Client: The target is the sulfur carrier subunit of molybdopterin synthase, from Pseudomonadota. Its sequence is: MIKVKVEYFAVFREQSGCDNEEILTELESVKQIFEFLADKYNFLDSIKNCKVAINGNLVDWDSSIKENDTIFFFPPVAGG

My starting antibody Fv is: VH: QVQLVQSGAEVVKPGASVKVSCKASGYTFTNNAFHWVRQAPGQGLEWIGSIRRQYGKTNYAQKFQGRATLTVDTSISTAYMELSRLRSDDTAVYYCTRDEYSGGYDIQVWGKGTTVTVSS VL: DIVMTQTPLSLSVTPGQPASISCKSSQSLLRSYGFLFLSWYLQKPGQSPQSLIYKASNRASGVPDRFSGSGSGTDFTLKISRVEAEDVGVYYCGQDYRGTITFGSGTKVEIK

Predicted structure:
């Protein structure tokens, strides 16, 4: 199991009830982390409309996580 | 090691309120989740509600909606459960619980319980 | 509320033999991305409950590998491959499907 930090933005803050949290997990990718949290907190937005970053860098959803990574989840941006 | 230290036993009269505290010693994370679970003598577990530390977001079992109030004082790492309009069937051991790591799953560590006796 | 039905209500086991406890939910605990929101707890005599299993099949920290959880949608099982004297107590399942929790009524496990 590894420990990662998740940072929430916009609607994900309201849905989770927090700005960020630390997770101890056996999951291996940012996609798996998002899917778990979406099930836990009932996130309404589809993964395909969202973006993800690891340690400040936008990444693909199949990107692997490692100990002490900070994962940033961004919901869809209106207008752009 | 996270330890949850609960306030002492209470004997209260029907119609009164009781407020039980749960102090987390050890590490605190940004958004810990506290849950409250009670157990009447010889009975099973009954969930009362939960509160998250950062925003104070609460969930309550329907049975306790309007009677239970959960709060957190983040400055002293202490969660509180207040139960009003007590009756004899509220006699129970009241447990607090917390996550050890924020996120993942919420109920990892259990307090030793606080016995509340409602007696005339 | 999601009703959790545990069977049996009590179980008497010879040391070293397997034990199996069933938990059935009144609706599916499977969420949109495939996670099951079912946990198992043990309350040993005179103690607070302790966490055993989360997300149907994951052992909590420090739980021996003789404990295993499985299940799908509405039907869940806790197995103890070889019951030891220290496993005596009341076992509860609990669901947290949408952030509210209900528990099964408990299964008391005793040694013959």

Where does it sit?

Consultant: Across a loop and strand spanning target G17 to L24, and a helix carrying E35, F36, D39 and K40. VH covers the former, while the first VL loop surrounds D39 with backbone hydrogen bonds. Numbering is sequential along each chain; antibody residues carry VH or VL, and bare residues are the target's. Every structure and binding verdict here is predicted, not measured.

Client: Consider VH T30I/G103D with VL Y54H. VH T30 hydrogen-bonds to N20, VH G103 grazes I23, and VL Y54 grazes M1 and E26. Does this raise, lower or preserve binding?

Consultant: It lowers predicted binding, so the start remains the incumbent. The pose shifts, VH I30 and VL H54 lack steady contacts, and VH D106 loses its salt bridge with K40. VH D103 gains backbone hydrogen bonds but sits near E26, where like charges may repel.

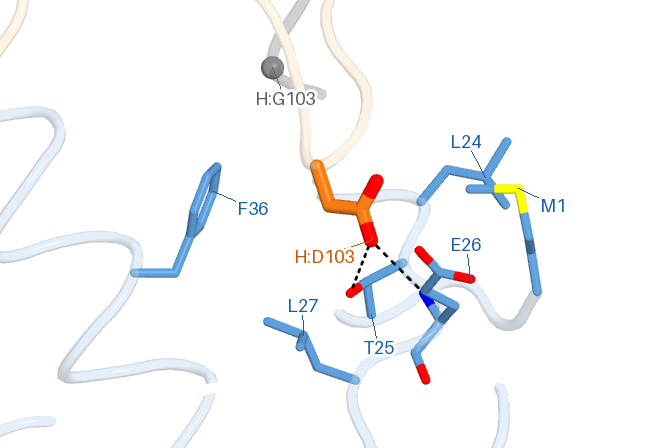
VH G103D by target L24, T25 and E26, with the old side chain gray, the new orange and the target blue. Here and below, any dashes link polar atoms that lie close in one sampled model; the text goes by what most predictions agree on, which may be fewer bonds.

Client: How does VH T30V/S102A with VL Y33L stack up against the incumbent? VH T30 bonds to N20, VH S102 pairs backbones with E22, and VL Y33 rests against E35, A38 and D39.

Consultant: Far behind in the prediction, with no reliable placement. Losing threonine's hydroxyl or tyrosine's broad ring could contribute.

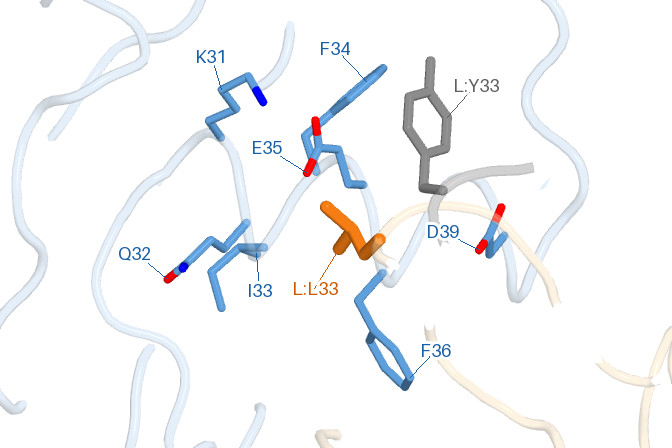
VL Y33L overlaid near target E35, F36 and D39.

Client: How does VH Q54R with VL R31H/Y33H affect the bound state? VH Q54 contacts C18 and D19, VL R31 bonds to D39 and N42, and VL Y33 covers the helix.

Consultant: The modelled complex is greatly destabilised, its pose uncertain. Histidine may lack arginine's reach and tyrosine's surface, though the mutations cannot be separated.

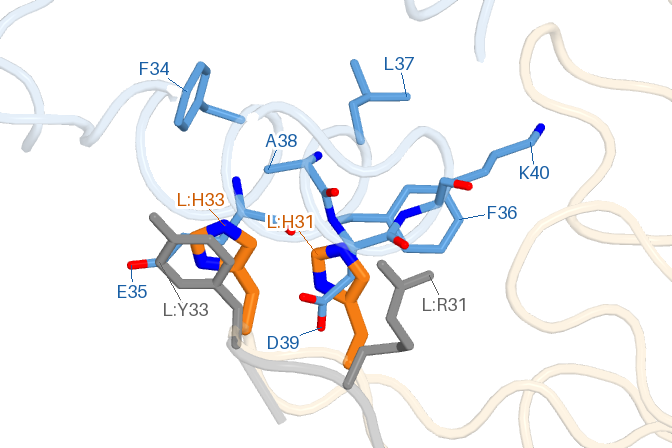
VL R31H/Y33H overlaid near target E35, A38 and D39.

Client: Is VH R52F/G104A with VL Y54F predicted to strengthen or weaken binding? VH R52 bonds to Y41 near K40, VH G104 brushes F36 and K40, and VL Y54 skims M1 and E26.

Consultant: Predicted to weaken it sharply, without a trustworthy pose. Phenylalanine removes a like-charge pairing with K40, but also cannot hydrogen-bond to Y41, which may matter more.

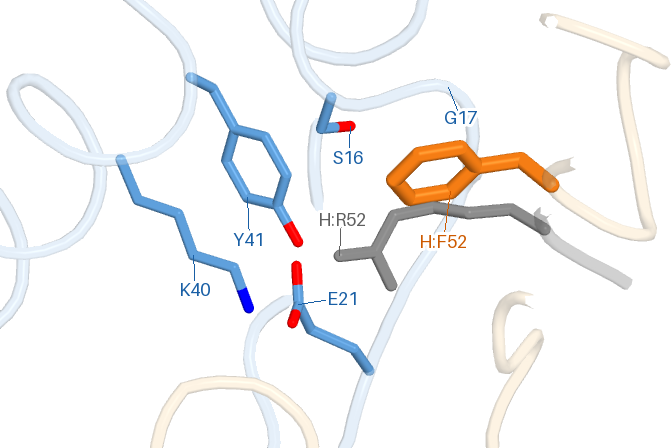
VH R52F near target K40 and Y41.

Client: Take VH Q54Y/G103P with VL I101L. VH Q54 bonds to the D19 backbone, VH G103 grazes I23, and VL I101 has no steady partner. Does binding rise, fall or hold?

Consultant: Predicted binding falls steeply, and no dependable arrangement emerges. Tyrosine may fit poorly in glutamine's place, or proline may constrain the loop.

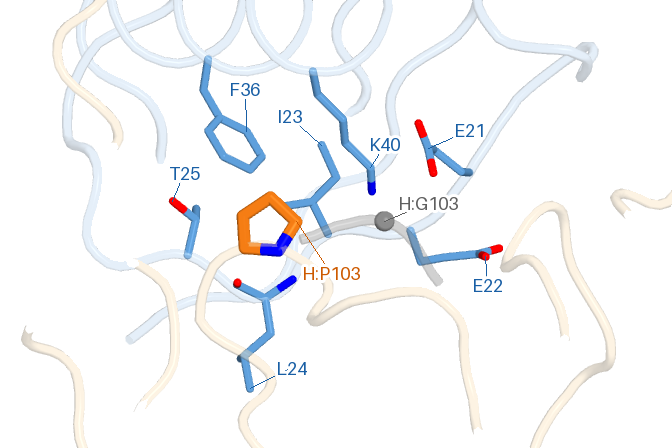
VH G103P overlaid near target I23, L24 and F36.

Client: Where does VH R52N/Y55G with VL F35Y rank? VH R52 bonds to Y41, VH Y55 lies along G17 to D19, and VL F35 contacts E35, F36 and D39.

Consultant: Far behind the incumbent, as computed, with the pose unresolved. Shortening both VH side chains plausibly strips their support; the added VL hydroxyl cannot be judged separately.

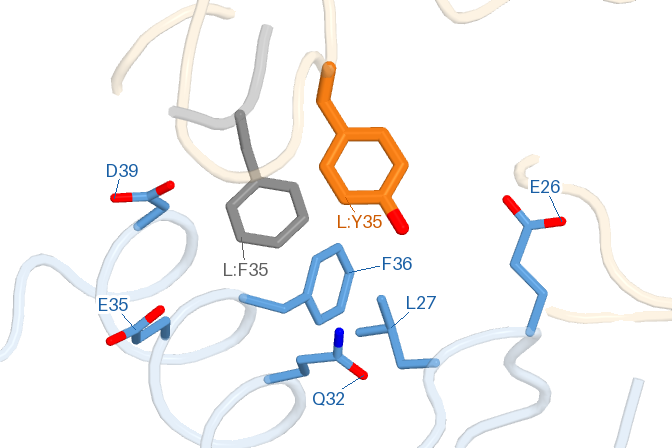
VL F35Y near target E35, F36 and D39.

Client: What does VH Y55H/Y101M with VL R98L do to the bound state? VH Y55 bonds to D19, VH Y101 leans on K3 and L24, and VL R98 just reaches N42.

Consultant: It stabilises the modelled complex and becomes the incumbent, with all three mutations carried forward. VH H55 keeps the D19 hydrogen bond, VH M101 only brushes L24, and VL L98 settles against N42. Leucine's closer fit may help, but hydrogen bonds to Q15 and E22 disappear, so contacts explain the gain only partly.

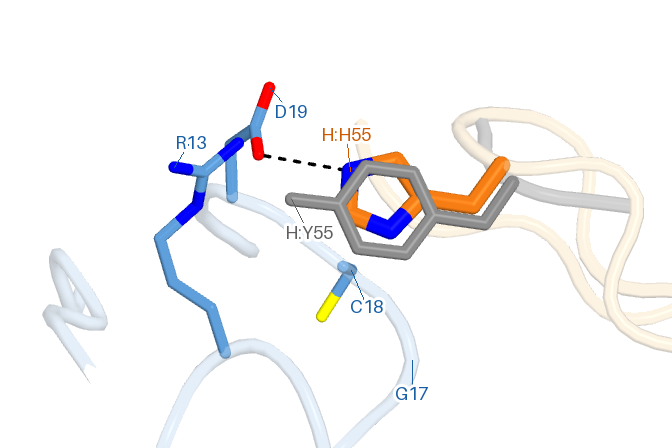
VH Y55H near target C18 and D19.

Client: Should VH F29Y/G103N/G104P strengthen or weaken binding? VH F29 rests on E22, while both glycines lightly touch F36 and its surroundings.

Consultant: It is predicted to weaken it. VH Y29 keeps E22, and VH N103 and VH P104 reach T25, but VL F35 loses E35 and VL F37 loses F36. Filling out the glycine loop may disturb the neighbouring VL contacts.

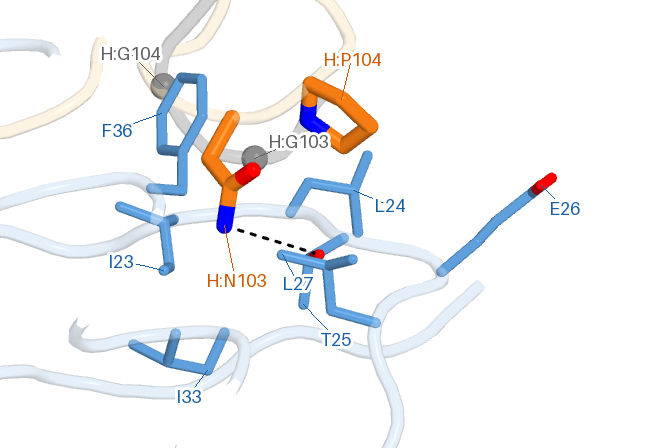
VH G103N/G104P near target T25 and F36.

Client: Consider VH Y27G/F29I/Q54E. VH Y27 and VH F29 contact E22, and VH Q54 bonds to the backbone of D19 and N20. Is binding raised, lowered or preserved?

Consultant: Greatly lowered in the prediction, with no credible placement. Glutamate cannot donate hydrogen bonds as glutamine does and brings negative charge beside D19, a possible cause alongside the two lost rings.

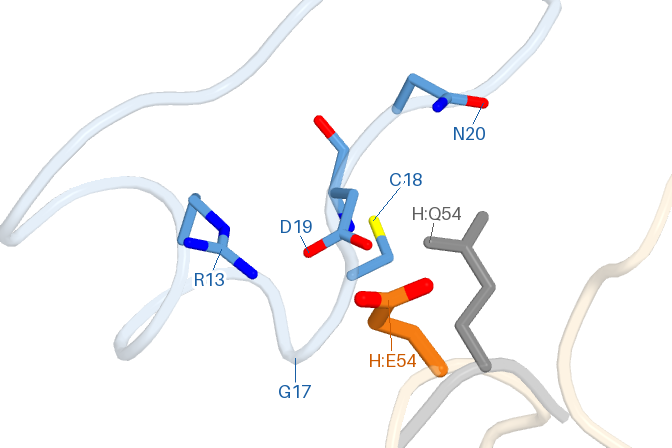
VH Q54E overlaid near target C18, D19 and N20.

Client: How does VH F29V/T30I/Y105H compare with the incumbent? VH F29 and VH T30 touch E22, the threonine also bonds to N20, and VH Y105 meets F36.

Consultant: It is predicted to fall behind. VH V29 retains E22, but VH I30 loses the hydrogen bond, and both VH H105 and VL F37 lose F36. Reduced cover of that hydrophobic ring may outweigh the contacts gained elsewhere.

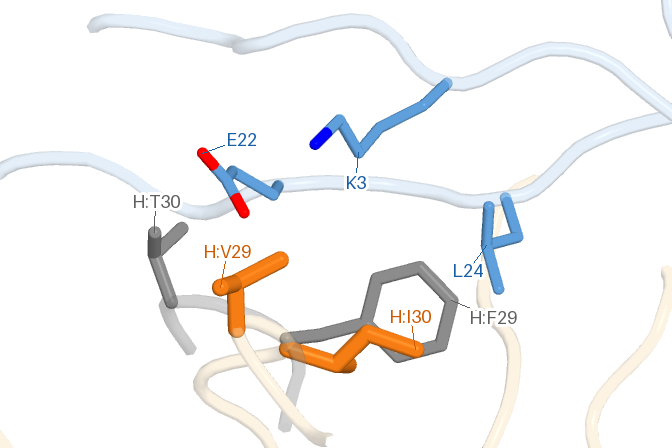
VH F29V/T30I near target K3, E22 and L24.

Client: How would you characterise the bound state with VH G104N and VL R31S/Y33F? VH G104 skims F36 and K40, VL R31 bonds to D39 and N42, and VL Y33 contacts E35, A38 and D39.

Consultant: Greatly destabilised in the model. VH N104 makes only glancing contacts. VL S31 and VL F33 still bond to D39, but VL S32, VL G34 and VL F35 all lose their backbone bonds to it. That suggests the whole loop's shape matters for holding this carboxylate.

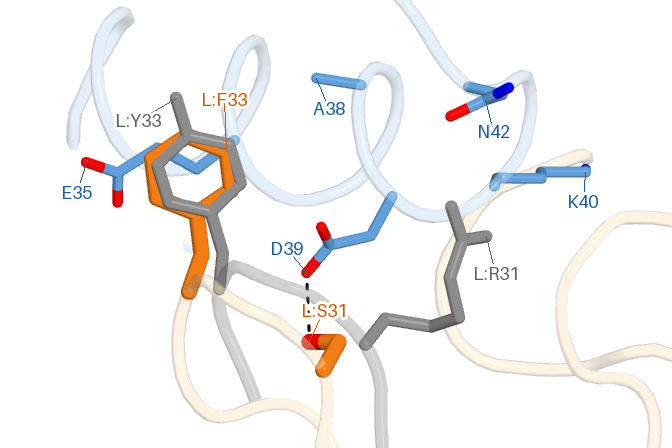
VL R31S/Y33F near target A38, D39 and N42.

Client: Is VH G104E/Y105G with VL R31Q expected to strengthen or weaken binding? The VH residues touch F36, and VL R31 holds D39 and N42.

Consultant: Expected to weaken it severely, leaving the pose in doubt. An aromatic partner for F36 disappears, and added negative charge with lost positive charge probably suits this acidic surface poorly.

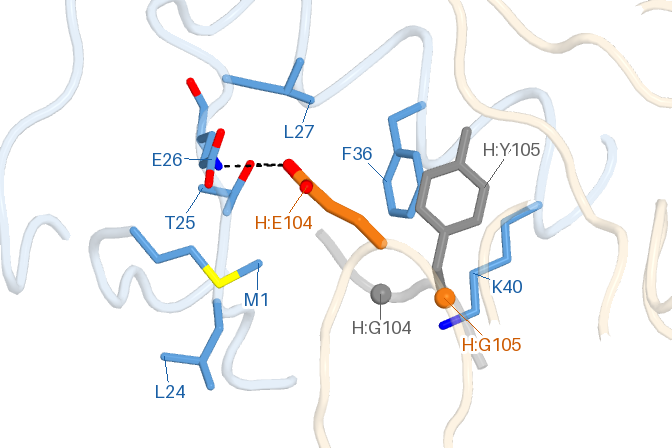
VH G104E/Y105G near target E26, F36 and K40.

Client: Take VH Y27R with VL S32K/F35Y. VH Y27 bonds to E22, both VL backbones bond to D39, and VL F35 also contacts E35 and F36. Does binding rise, fall or hold?

Consultant: Predicted binding rises greatly, and this candidate becomes the incumbent. VL K32 and VL Y35 keep the same contacts, while VH R27 gives up the E22 bond and sits near the like-charged K3. Contacts do not explain the gain. Extra positive charge may complement the acidic site, but no single mutation can take the credit.

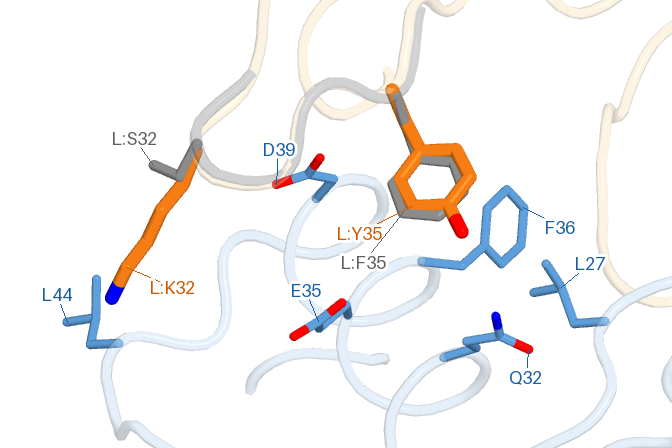
VL S32K/F35Y near target E35, F36 and D39.

Client: How does VH D106G with VL R31L/Y33N stack up? VH D106 forms the K40 salt bridge, and both VL residues hold D39.

Consultant: Far behind the incumbent by prediction, with no convincing pose. Removing the salt bridge while altering the D39 loop probably undermines neighbouring anchors on the helix.

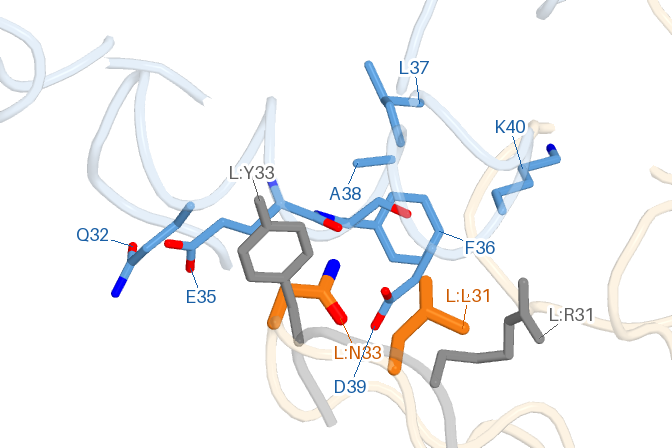
VL R31L/Y33N overlaid near target E35, D39 and K40.

Client: What happens to the bound state with VH N31P/S102I and VL F37T? VH N31 contacts C18, VH S102 skims E21 to L24, and VL F37 lies against F36, D39 and K40.

Consultant: The computed complex is strongly destabilised. The pose shifts and VH I102 reaches M1 and L24, but VH P31 and VL T37 lack steady contacts, and VH T30 loses its bonds to E22. Threonine is probably too small to replace the ring.

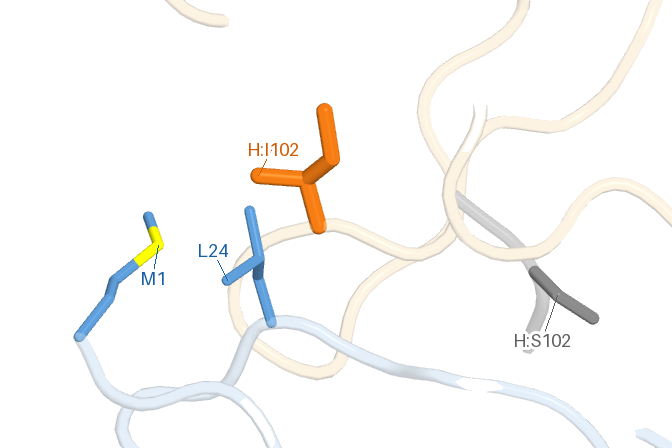
VH S102I near target M1 and L24.

Client: Would VH G103P with VL K32S/Y35F strengthen or weaken binding? VH G103 brushes E21 to I23 and K40, and both VL backbones bond to D39.

Consultant: It is predicted to weaken it greatly. The restored VL residues keep those bonds, while VH P103 meets F36 and VL F37 loses it. Proline may displace that ring, or the reversions may undo the earlier gain; either could contribute.

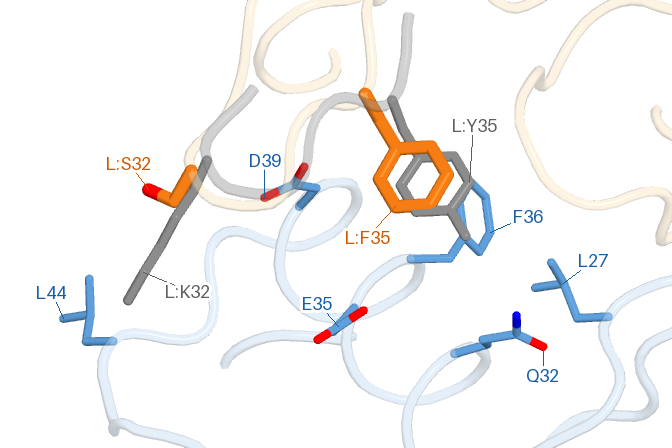
VL K32S/Y35F near target E35, F36 and D39.

Client: Consider VH R27D with VL R31N/G34K. VH R27 lies near K3, and VL R31 and VL G34 bond to D39. Is binding raised, lowered or preserved?

Consultant: Sharply lowered in the prediction, with no reliable placement. Aspartate could pair with K3, but any benefit is hidden, perhaps because the D39 loop needs its arginine or glycine's flexibility.

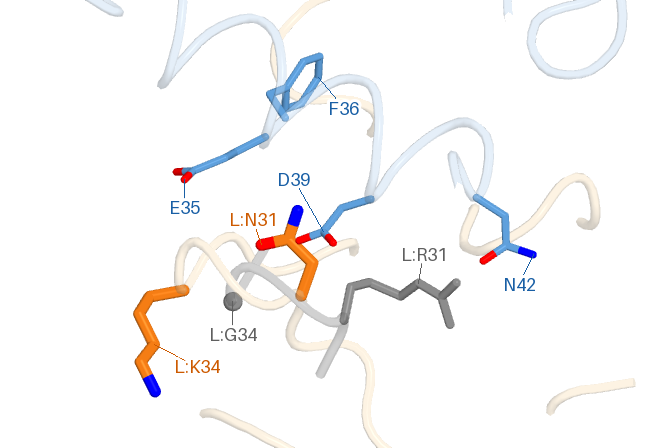
VL R31N/G34K overlaid near target D39 and N42.

Client: How does VH N31V/D106Y with VL L98D compare? These positions contact C18, K40 and N42, respectively.

Consultant: It is predicted to trail the incumbent by far. The pose shifts and none of the new residues holds a steady contact. VL R31 gains a salt bridge with D39, apparently too little to offset the losses.

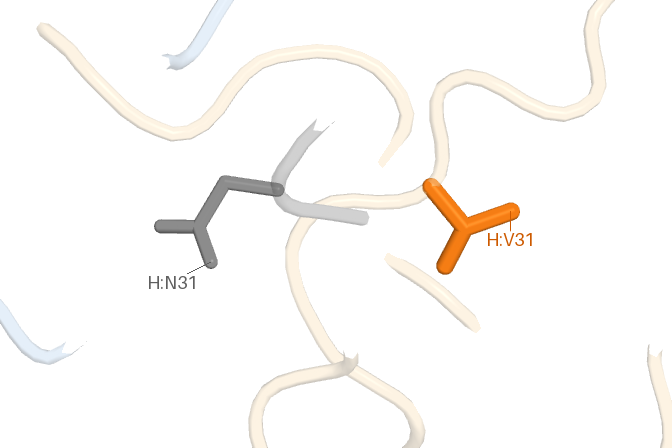
VH N31V, with no target residue close enough to draw.

Client: Which design is best overall?

Consultant: VH Y27R/Y55H/Y101M with VL S32K/F35Y/R98L, predicted to bind far better than the start, with a confidently modelled interface. Its sequence is: VH: QVQLVQSGAEVVKPGASVKVSCKASGRTFTNNAFHWVRQAPGQGLEWIGSIRRQHGKTNYAQKFQGRATLTVDTSISTAYMELSRLRSDDTAVYYCTRDEMSGGYDIQVWGKGTTVTVSS VL: DIVMTQTPLSLSVTPGQPASISCKSSQSLLRKYGYLFLSWYLQKPGQSPQSLIYKASNRASGVPDRFSGSGSGTDFTLKISRVEAEDVGVYYCGQDYLGTITFGSGTKVEIK

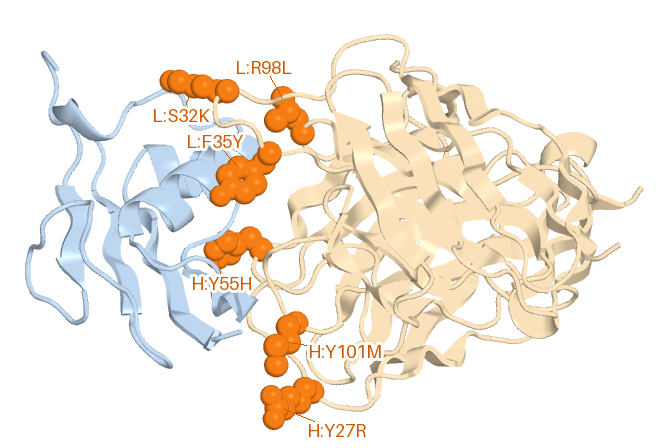
The final complex, with the target pale blue, the binder pale orange and the changed side chains as orange spheres.

Client: What does this target want from a binder?

Consultant: The predictions favor a loop that surrounds D39 with backbone hydrogen bonds, with arginine at VL 31 and glycine at VL 34. Aromatics at VL 33, 35 and 37 cover the helix, while aspartate at VH 106 pairs with K40. Along the loop and strand, they favor hydrogen-bonding side chains: threonine at VH 30 for E22, glutamine at VH 54 for the D19 and N20 backbone, and histidine at VH 55 for D19. The best design also has positive charges at VH 27 and VL 32, and leucine at VL 98 against N42.

They disfavor added acids near this acidic site, larger residues at VH 103 and 104, and losing the rings beside F36 or the K40 salt bridge. Because mutations always came in groups, these remain inferred preferences.